# Mutations in a minibinder against a Cyanophyceae alpha/beta hydrolase

The target was an alpha/beta hydrolase from Cyanophyceae, possibly one domain of a larger protein.

Target sequence: MPNPLIICPGFHEPAWTGKWLGGMAIEASQVRCLPRLEPVYSPGAVLEFCQAHCDPTQPLVMVAYSAGVVGGLGAAERWQALGGIVGGVVVIDAWGVPLWGNFPLVTVSHDWITDVCSQAWGNQNHFFAQPAVTHAQLWQSPQGAWGLGTLNGETTRQTAKTFIQKNLEQFPVSGLHNISA

Starting binder: MLYAAFLDDYTDTMRAAVKDPENPLEYKIVASLDLKGFSDEEISELMFKLTIRFARAVARGEEFTPRYN

Structure prediction before any mutation:
Amino acid sequence: MPNPLIICPGFHEPAWTGKWLGGMAIEASQVRCLPRLEPVYSPGAVLEFCQAHCDPTQPLVMVAYSAGVVGGLGAAERWQALGGIVGGVVVIDAWGVPLWGNFPLVTVSHDWITDVCSQAWGNQNHFFAQPAVTHAQLWQSPQGAWGLGTLNGETTRQTAKTFIQKNLEQFPVSGLHNISA
Amino acid sequence: MLYAAFLDDYTDTMRAAVKDPENPLEYKIVASLDLKGFSDEEISELMFKLTIRFARAVARGEEFTPRYN
Repeated sequence: MPNPLIICPGFHEPAWTGKWLGGMAIEASQVRCLPRLEPVYSPGAVLEFCQAHCDPTQPLVMVAYSAGVVGGLGAAERWQALGGIVGGVVVIDAWGVPLWGNFPLVTVSHDWITDVCSQAWGNQNHFFAQPAVTHAQLWQSPQGAWGLGTLNGETTRQTAKTFIQKNLEQFPVSGLHNISA
Repeated sequence: MLYAAFLDDYTDTMRAAVKDPENPLEYKIVASLDLKGFSDEEISELMFKLTIRFARAVARGEEFTPRYN
């Protein structure tokens, strides 16, 4: 059975994450959100959460926002170091965090300058809102954040919602798929 | 990942952190900046400058020591 999508929110009201799930049209049963409990920037706390909710023989897939990127990326790196598979990580406004890992990593940014920062780490799949939206609006209203998304070398105008959906659909979500080939 | 900066939207605070050398699964907060009165554009510029400083430190193998208030 595939793992649930792991959501690493930022330091903000829990209602912001509810708005993101609604805007993405994702059923609550398909995800596990890191609880409001601090610290979202602790890789150890996020890793323990992943170990409690995920099958280690199946790929881990994450969406991490803002401060949640610190804990989320650190946990994903450790999950992989422990022999796990990281299917992919979507990072949203991760501007103050070095963005590297030996797994698919996709960036989503509220403005062009934040995207430029994220691209400095060599990430190939990236999106920025144009016109720019606020940092909070990007999370709370992905369906209303129009911009430019580059996926596998092709740049198209789309919403943040659409860009995120396309990338999540590309990430492996079952180890059984790899076995049956 | 040796360094990070992130926003705390509860307190309108930017925080800078370094990885704990004795526990690689934890970060220590080493600086905080009150962002009250900053625009979104000013916050993006601040975070961009920190990212450049982190990237330079990583490229040189240097230890990053942020300023304390």

All structures and binding effects here were computed, so however plausible, they remain unmeasured predictions.

## A to P at position 4, L to N at 7, Y to F at 27

This variant was predicted to bind far worse than the starting binder and could not be placed reliably. Binder A4 and Y27 had rested against target V70, and binder L7 against target W95 and H135. Proline may have disrupted the strand, or asparagine may have been too polar beside the tryptophan, but no mutation was isolated.

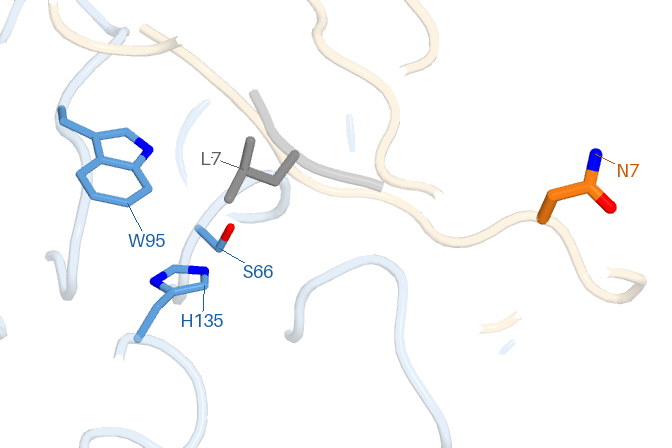
L to N at position 7, overlaid on the earlier pose near target S66, W95 and H135, with the old side chain gray, the new one orange and target residues blue. In every panel, a dashed line is a polar contact in that particular model; the discussion ignores those that don't recur across predictions.

## Y to M at position 10

Methionine here was predicted to be severely damaging and left the binding mode uncertain. Binder Y10 had lain against target F11, H12 and E13 and hydrogen-bonded to the H12 backbone. A flexible chain with neither ring nor hydroxyl probably could not anchor this loop.

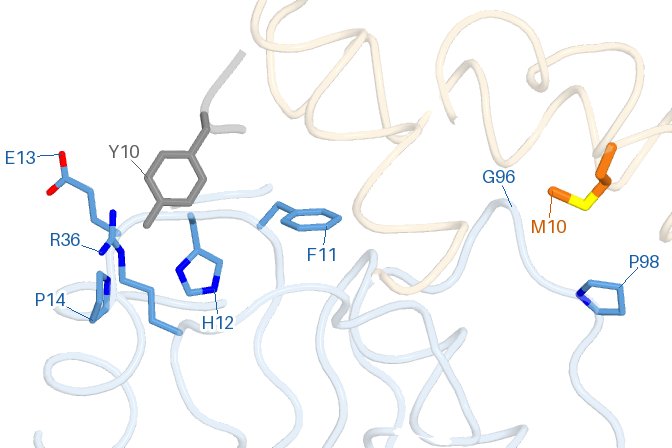
Y to M at position 10, overlaid on the earlier pose near target F11, H12, E13 and P14.

## E to D at position 22, D to E at 40, E to K at 45

The variant scored above the starting binder and became the incumbent, carrying all three mutations forward. Binder E40 kept the contact with target T134 and added a hydrogen bond to the target H135 backbone, plausibly through its longer reach. Binder K45 met target I113, which E45 had not steadily done, while position 22 stayed off the interface. Credit could not be divided among them.

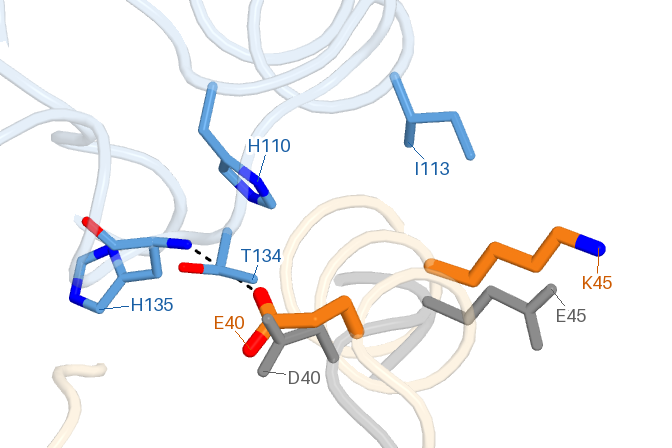
D to E at position 40 and E to K at 45, with target H110, I113, T134 and H135.

## Y to F at position 10, I to V at 43, F to A at 54

Together these mutations were predicted to destabilize the complex greatly, and no dependable arrangement emerged. Binder position 10 lost the hydroxyl available to bond with target H12. Binder I43, formerly against target W95, and binder F54, against target G96, P98 and W121, both shrank. Any of these losses could have mattered.

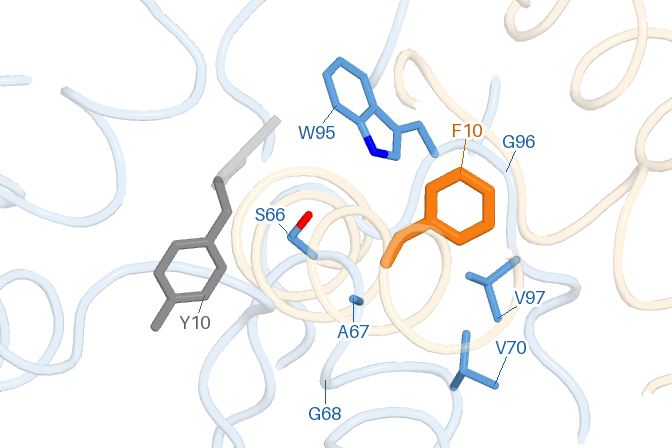
Y to F at position 10, overlaid on the earlier pose, with target S66, A67, V70 and W95.

## S to A at position 44, F to R at 48, R to E at 67

This combination scored far below the incumbent. Binder S44 had hydrogen-bonded to target H110, D111 and T114, whereas alanine made no lasting contact. Binder F48 had covered target V116 and C117, but arginine only grazed target D111. Position 67 remained off the interface, and binder E40 lost its contacts, suggesting that the helix had loosened.

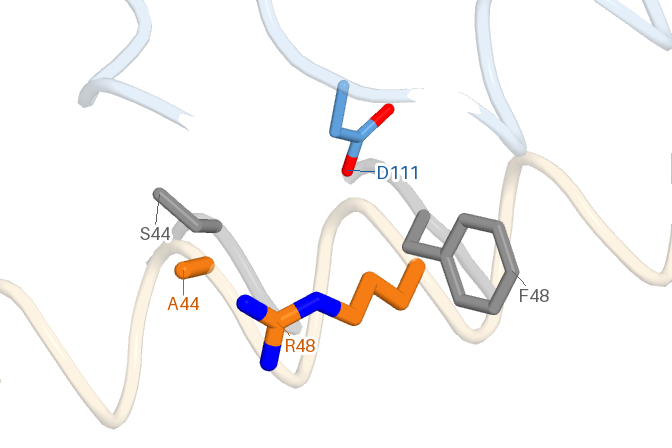
S to A at position 44 and F to R at 48 near target D111, with the old binder overlaid on the new pose.

## L to M at position 7, D to E at 9, S to G at 44

The variant was predicted to bind worse. Binder M7 retained target W95 but not H135, to which binder E9 gained a hydrogen bond. Binder G44 lost the serine's polar network, and the contacts gained earlier by binder E40 and K45 disappeared. Weaker anchoring of the helix was a plausible cause, though not an isolated one.

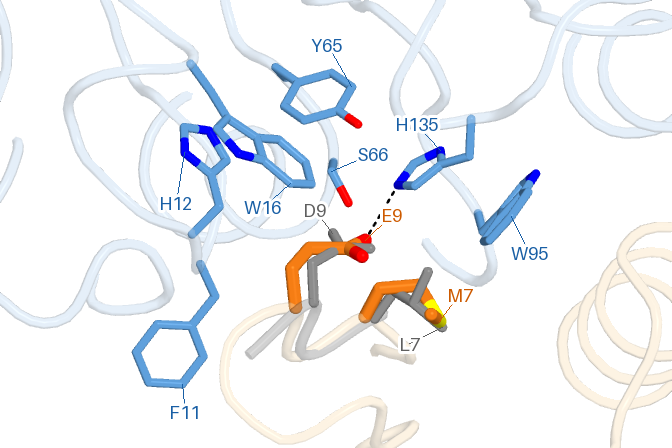
D to E at position 9 and L to M at 7, with target F11, H12, W16, W95 and H135.

## Y to M at position 10, on the updated binder

This mutation again scored far below the incumbent, with no trustworthy placement. The changes on the helix evidently could not compensate for removing the tyrosine from target F11, H12 and E13.

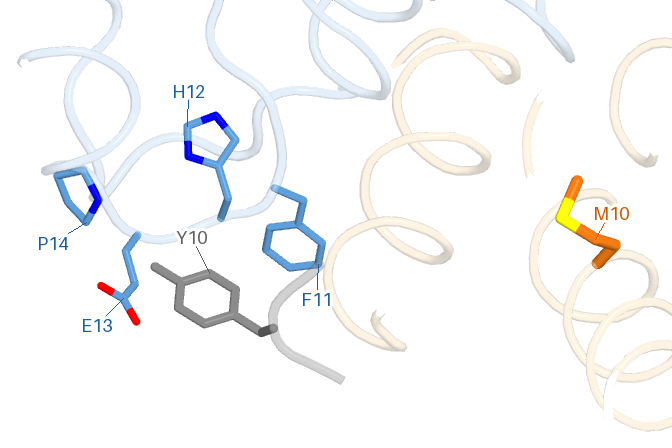
Y to M at position 10, overlaid on the earlier pose beside target F11, H12, E13 and P14.

## M to G at position 1

Glycine at the N-terminus was predicted to be highly damaging, leaving the complex poorly defined. Binder M1 had lain across target V97 and P98. Losing that nonpolar cover may have freed the end of the chain, although the effect was large for so small a patch.

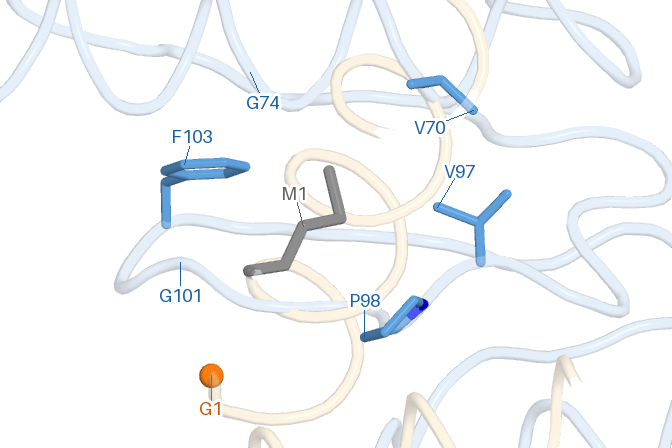
M to G at position 1, overlaid on the earlier pose near target V97 and P98.

## F to L at position 6, D to L at 9, F to L at 54

The variant was predicted to bind much worse and had no convincing pose. Binder F6 had fitted against target Y41, A67 and V70, D9 against target H12 and W16, and F54 against target G96, P98 and W121. Leucine may have replaced the flat rings poorly, or been too nonpolar at position 9.

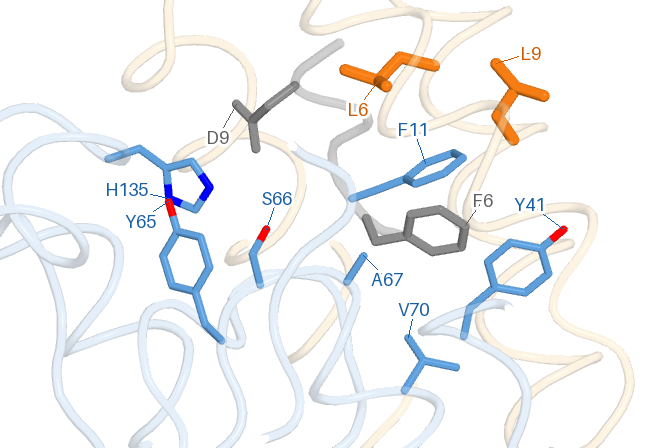
D to L at position 9 and F to L at 6, overlaid on the earlier pose near target F11, Y41, A67 and V70.

## A to L at position 5

Leucine here was predicted to be advantageous, and the variant became the incumbent. Like alanine, binder L5 touched target G96 and shared a backbone hydrogen bond with it. Elsewhere, binder D9 gained hydrogen bonds to target S66 and H135, and binder Y10 a backbone bond to target F11, while binder I43 and T51 lost contacts with target tryptophans. The larger side chain may have seated the strand better.

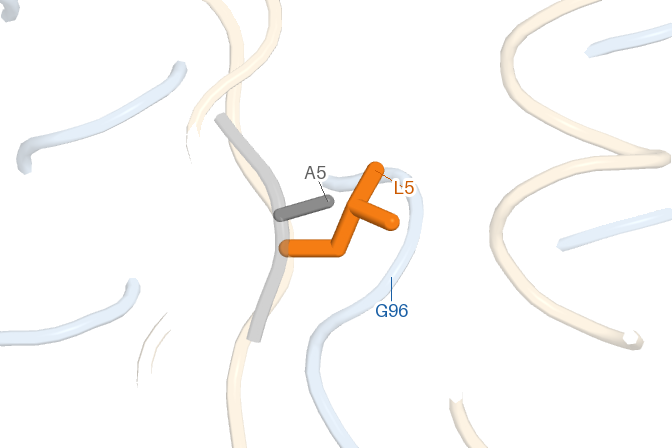
A to L at position 5, beside target G96.

## L to M at position 33

This mutation was predicted to be tolerated but offered no gain and was not kept. Neither side chain steadily reached the target, consistent with a neutral exchange of similar nonpolar residues.

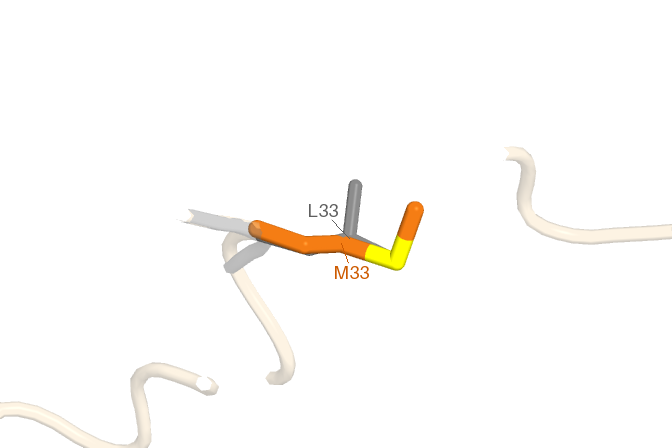
L to M at position 33, with no target residue close enough to draw.

## K to L at position 45

The leucine variant scored level with the incumbent, so lysine stayed. Both touched target I113, suggesting that this contact depended on aliphatic carbons rather than positive charge.

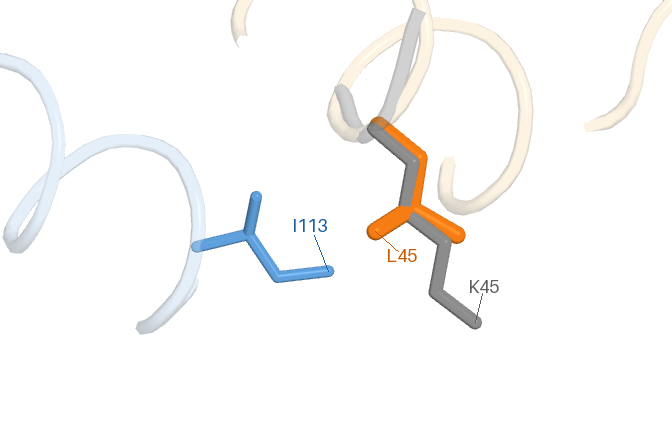
K to L at position 45, beside target I113.

## E to R at position 26

Reversing this charge was predicted to destabilize the complex severely. Binder E26 had hydrogen-bonded to target S42, which arginine merely brushed, probably because it could not replace the carboxylate as an acceptor. Binder L7 gained contacts, but binder L5 and F6 lost packing against target G96 and Y41, respectively.

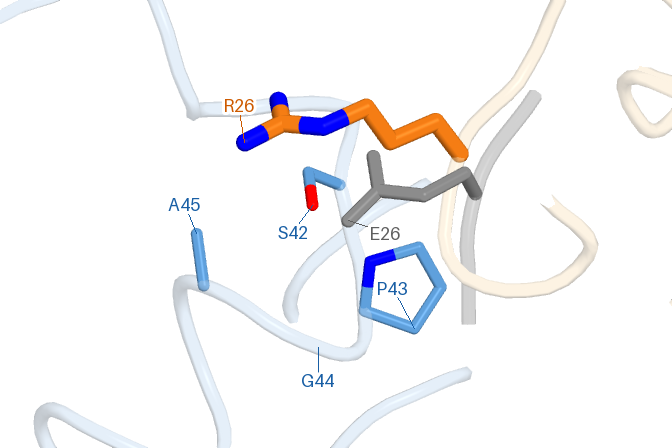
E to R at position 26, with target S42, P43, G44 and A45.

## D to R at position 9

Arginine here was predicted to leave binding about unchanged and was not adopted. It kept the backbone bond to target F11 and lay against target F11, H12 and W16, but gave up the hydrogen bonds to target S66 and H135. Those bonds appeared dispensable, perhaps offset by the added packing.

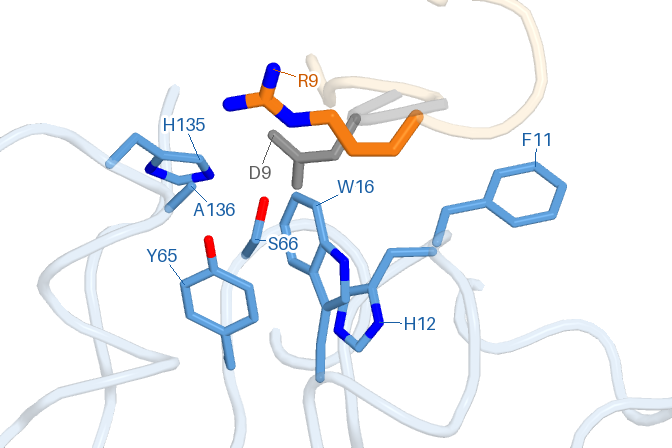
D to R at position 9, with target F11, H12, W16, S66 and H135.

## L to W at position 5, L to R at 25, E to Q at 41

These mutations scored far below the incumbent. Binder W5 still touched target G96 but lost the backbone bond, perhaps through excess bulk. Binder R25 kept its bond to target G44 but left target R78, possibly repelled by the like charge. Binder position 41 stayed marginal to target I113.

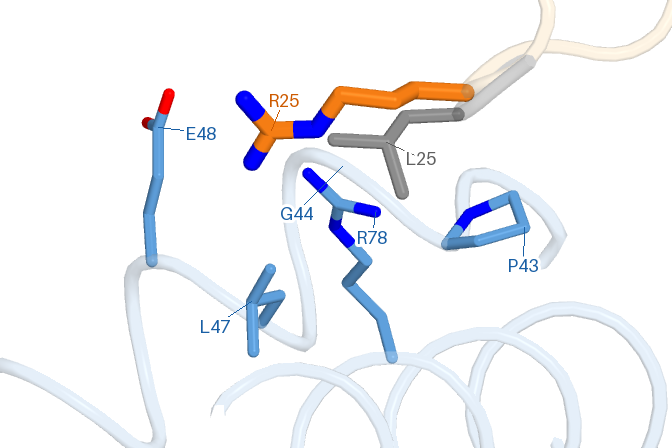
L to R at position 25, with target P43, G44, L47 and R78.

## F to Y at position 6, D to G at 8, M to L at 47

The set was predicted to be strongly damaging. Binder Y6 and L47 kept their predecessors' partners, but binder G8 nearly lost target F11, and binder D9 lost its backbone bond to that residue. Glycine may have slackened the strand, although a poorly accommodated hydroxyl on Y6 was also possible.

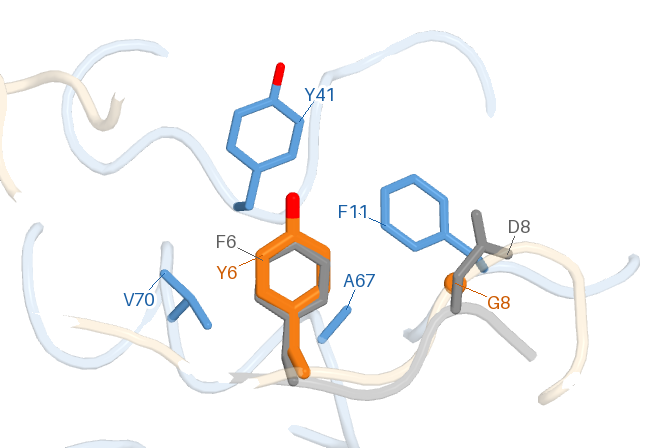
F to Y at position 6 and D to G at 8, with target F11, Y41, A67 and V70.

## Y to F at position 3, Y to N at 10, S to D at 44

This variant was predicted to bind far worse. Binder F3 only skimmed target P98, which tyrosine had leaned on. Binder N10 bonded to the target E13 backbone but no longer covered target F11 or E13. Binder D44 held target H110 alone, perhaps repelled by target D111. The individual costs were not separable.

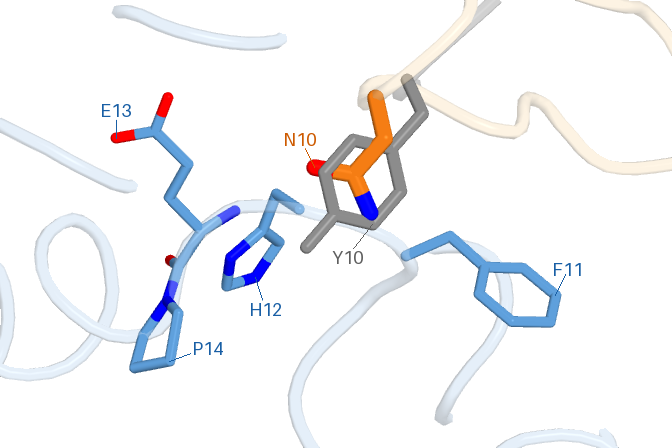
Y to N at position 10, with target F11, H12, E13 and P14.

## D to E at position 8

Lengthening this acid was predicted to be neutral, and the incumbent stood. Both residues rested against target F11. Small shifts, including binder Y10 trading its hydrogen bond from target H12 to E13, apparently balanced out.

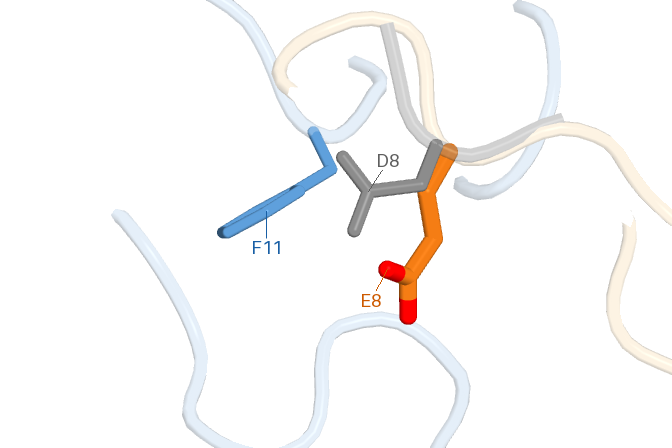
D to E at position 8, beside target F11.

## The final design and what the predictions favored

The best design combined A to L at position 5, E to D at 22, D to E at 40 and E to K at 45. It was predicted to bind far better than the starting binder, with a confidently modelled interface.

Final binder: MLYALFLDDYTDTMRAAVKDPDNPLEYKIVASLDLKGFSEEEISKLMFKLTIRFARAVARGEEFTPRYN

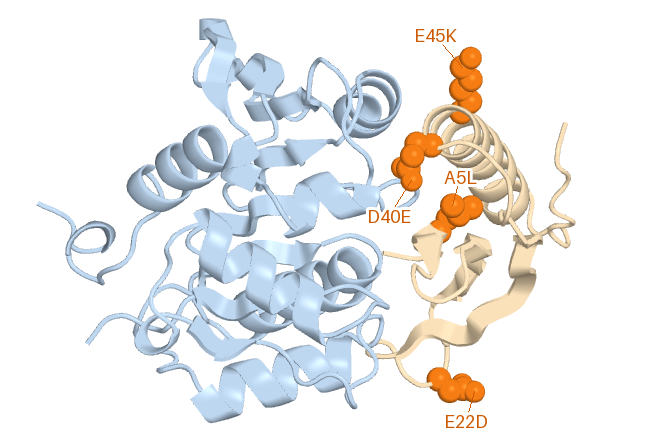
The final complex, with the target pale blue, the binder pale orange and the side chains changed from the start as orange spheres.

The predictions favored a binder whose first strand and adjoining loop made backbone bonds to target G96 and F11. Single mutations supported tyrosine at binder position 10 against target F11, H12 and E13, methionine at 1 by target P98, leucine at 5, and glutamate at 26 facing target S42.

Combined mutations suggested, less firmly, keeping binder F6 against target Y41 and V70, L25 by target G44 and R78, and F48 over target V116 and C117. They also favored a small hydroxyl at binder position 44 for target H110, D111 and T114, and glutamate at 40 reaching target H135.

Binder positions 8, 9, 33 and 45 each tolerated a substitution. The changes to avoid were removing Y10, truncating M1 and reversing the charge at 26, and probably also stripping the S44 hydroxyl or putting proline or glycine in the first strand.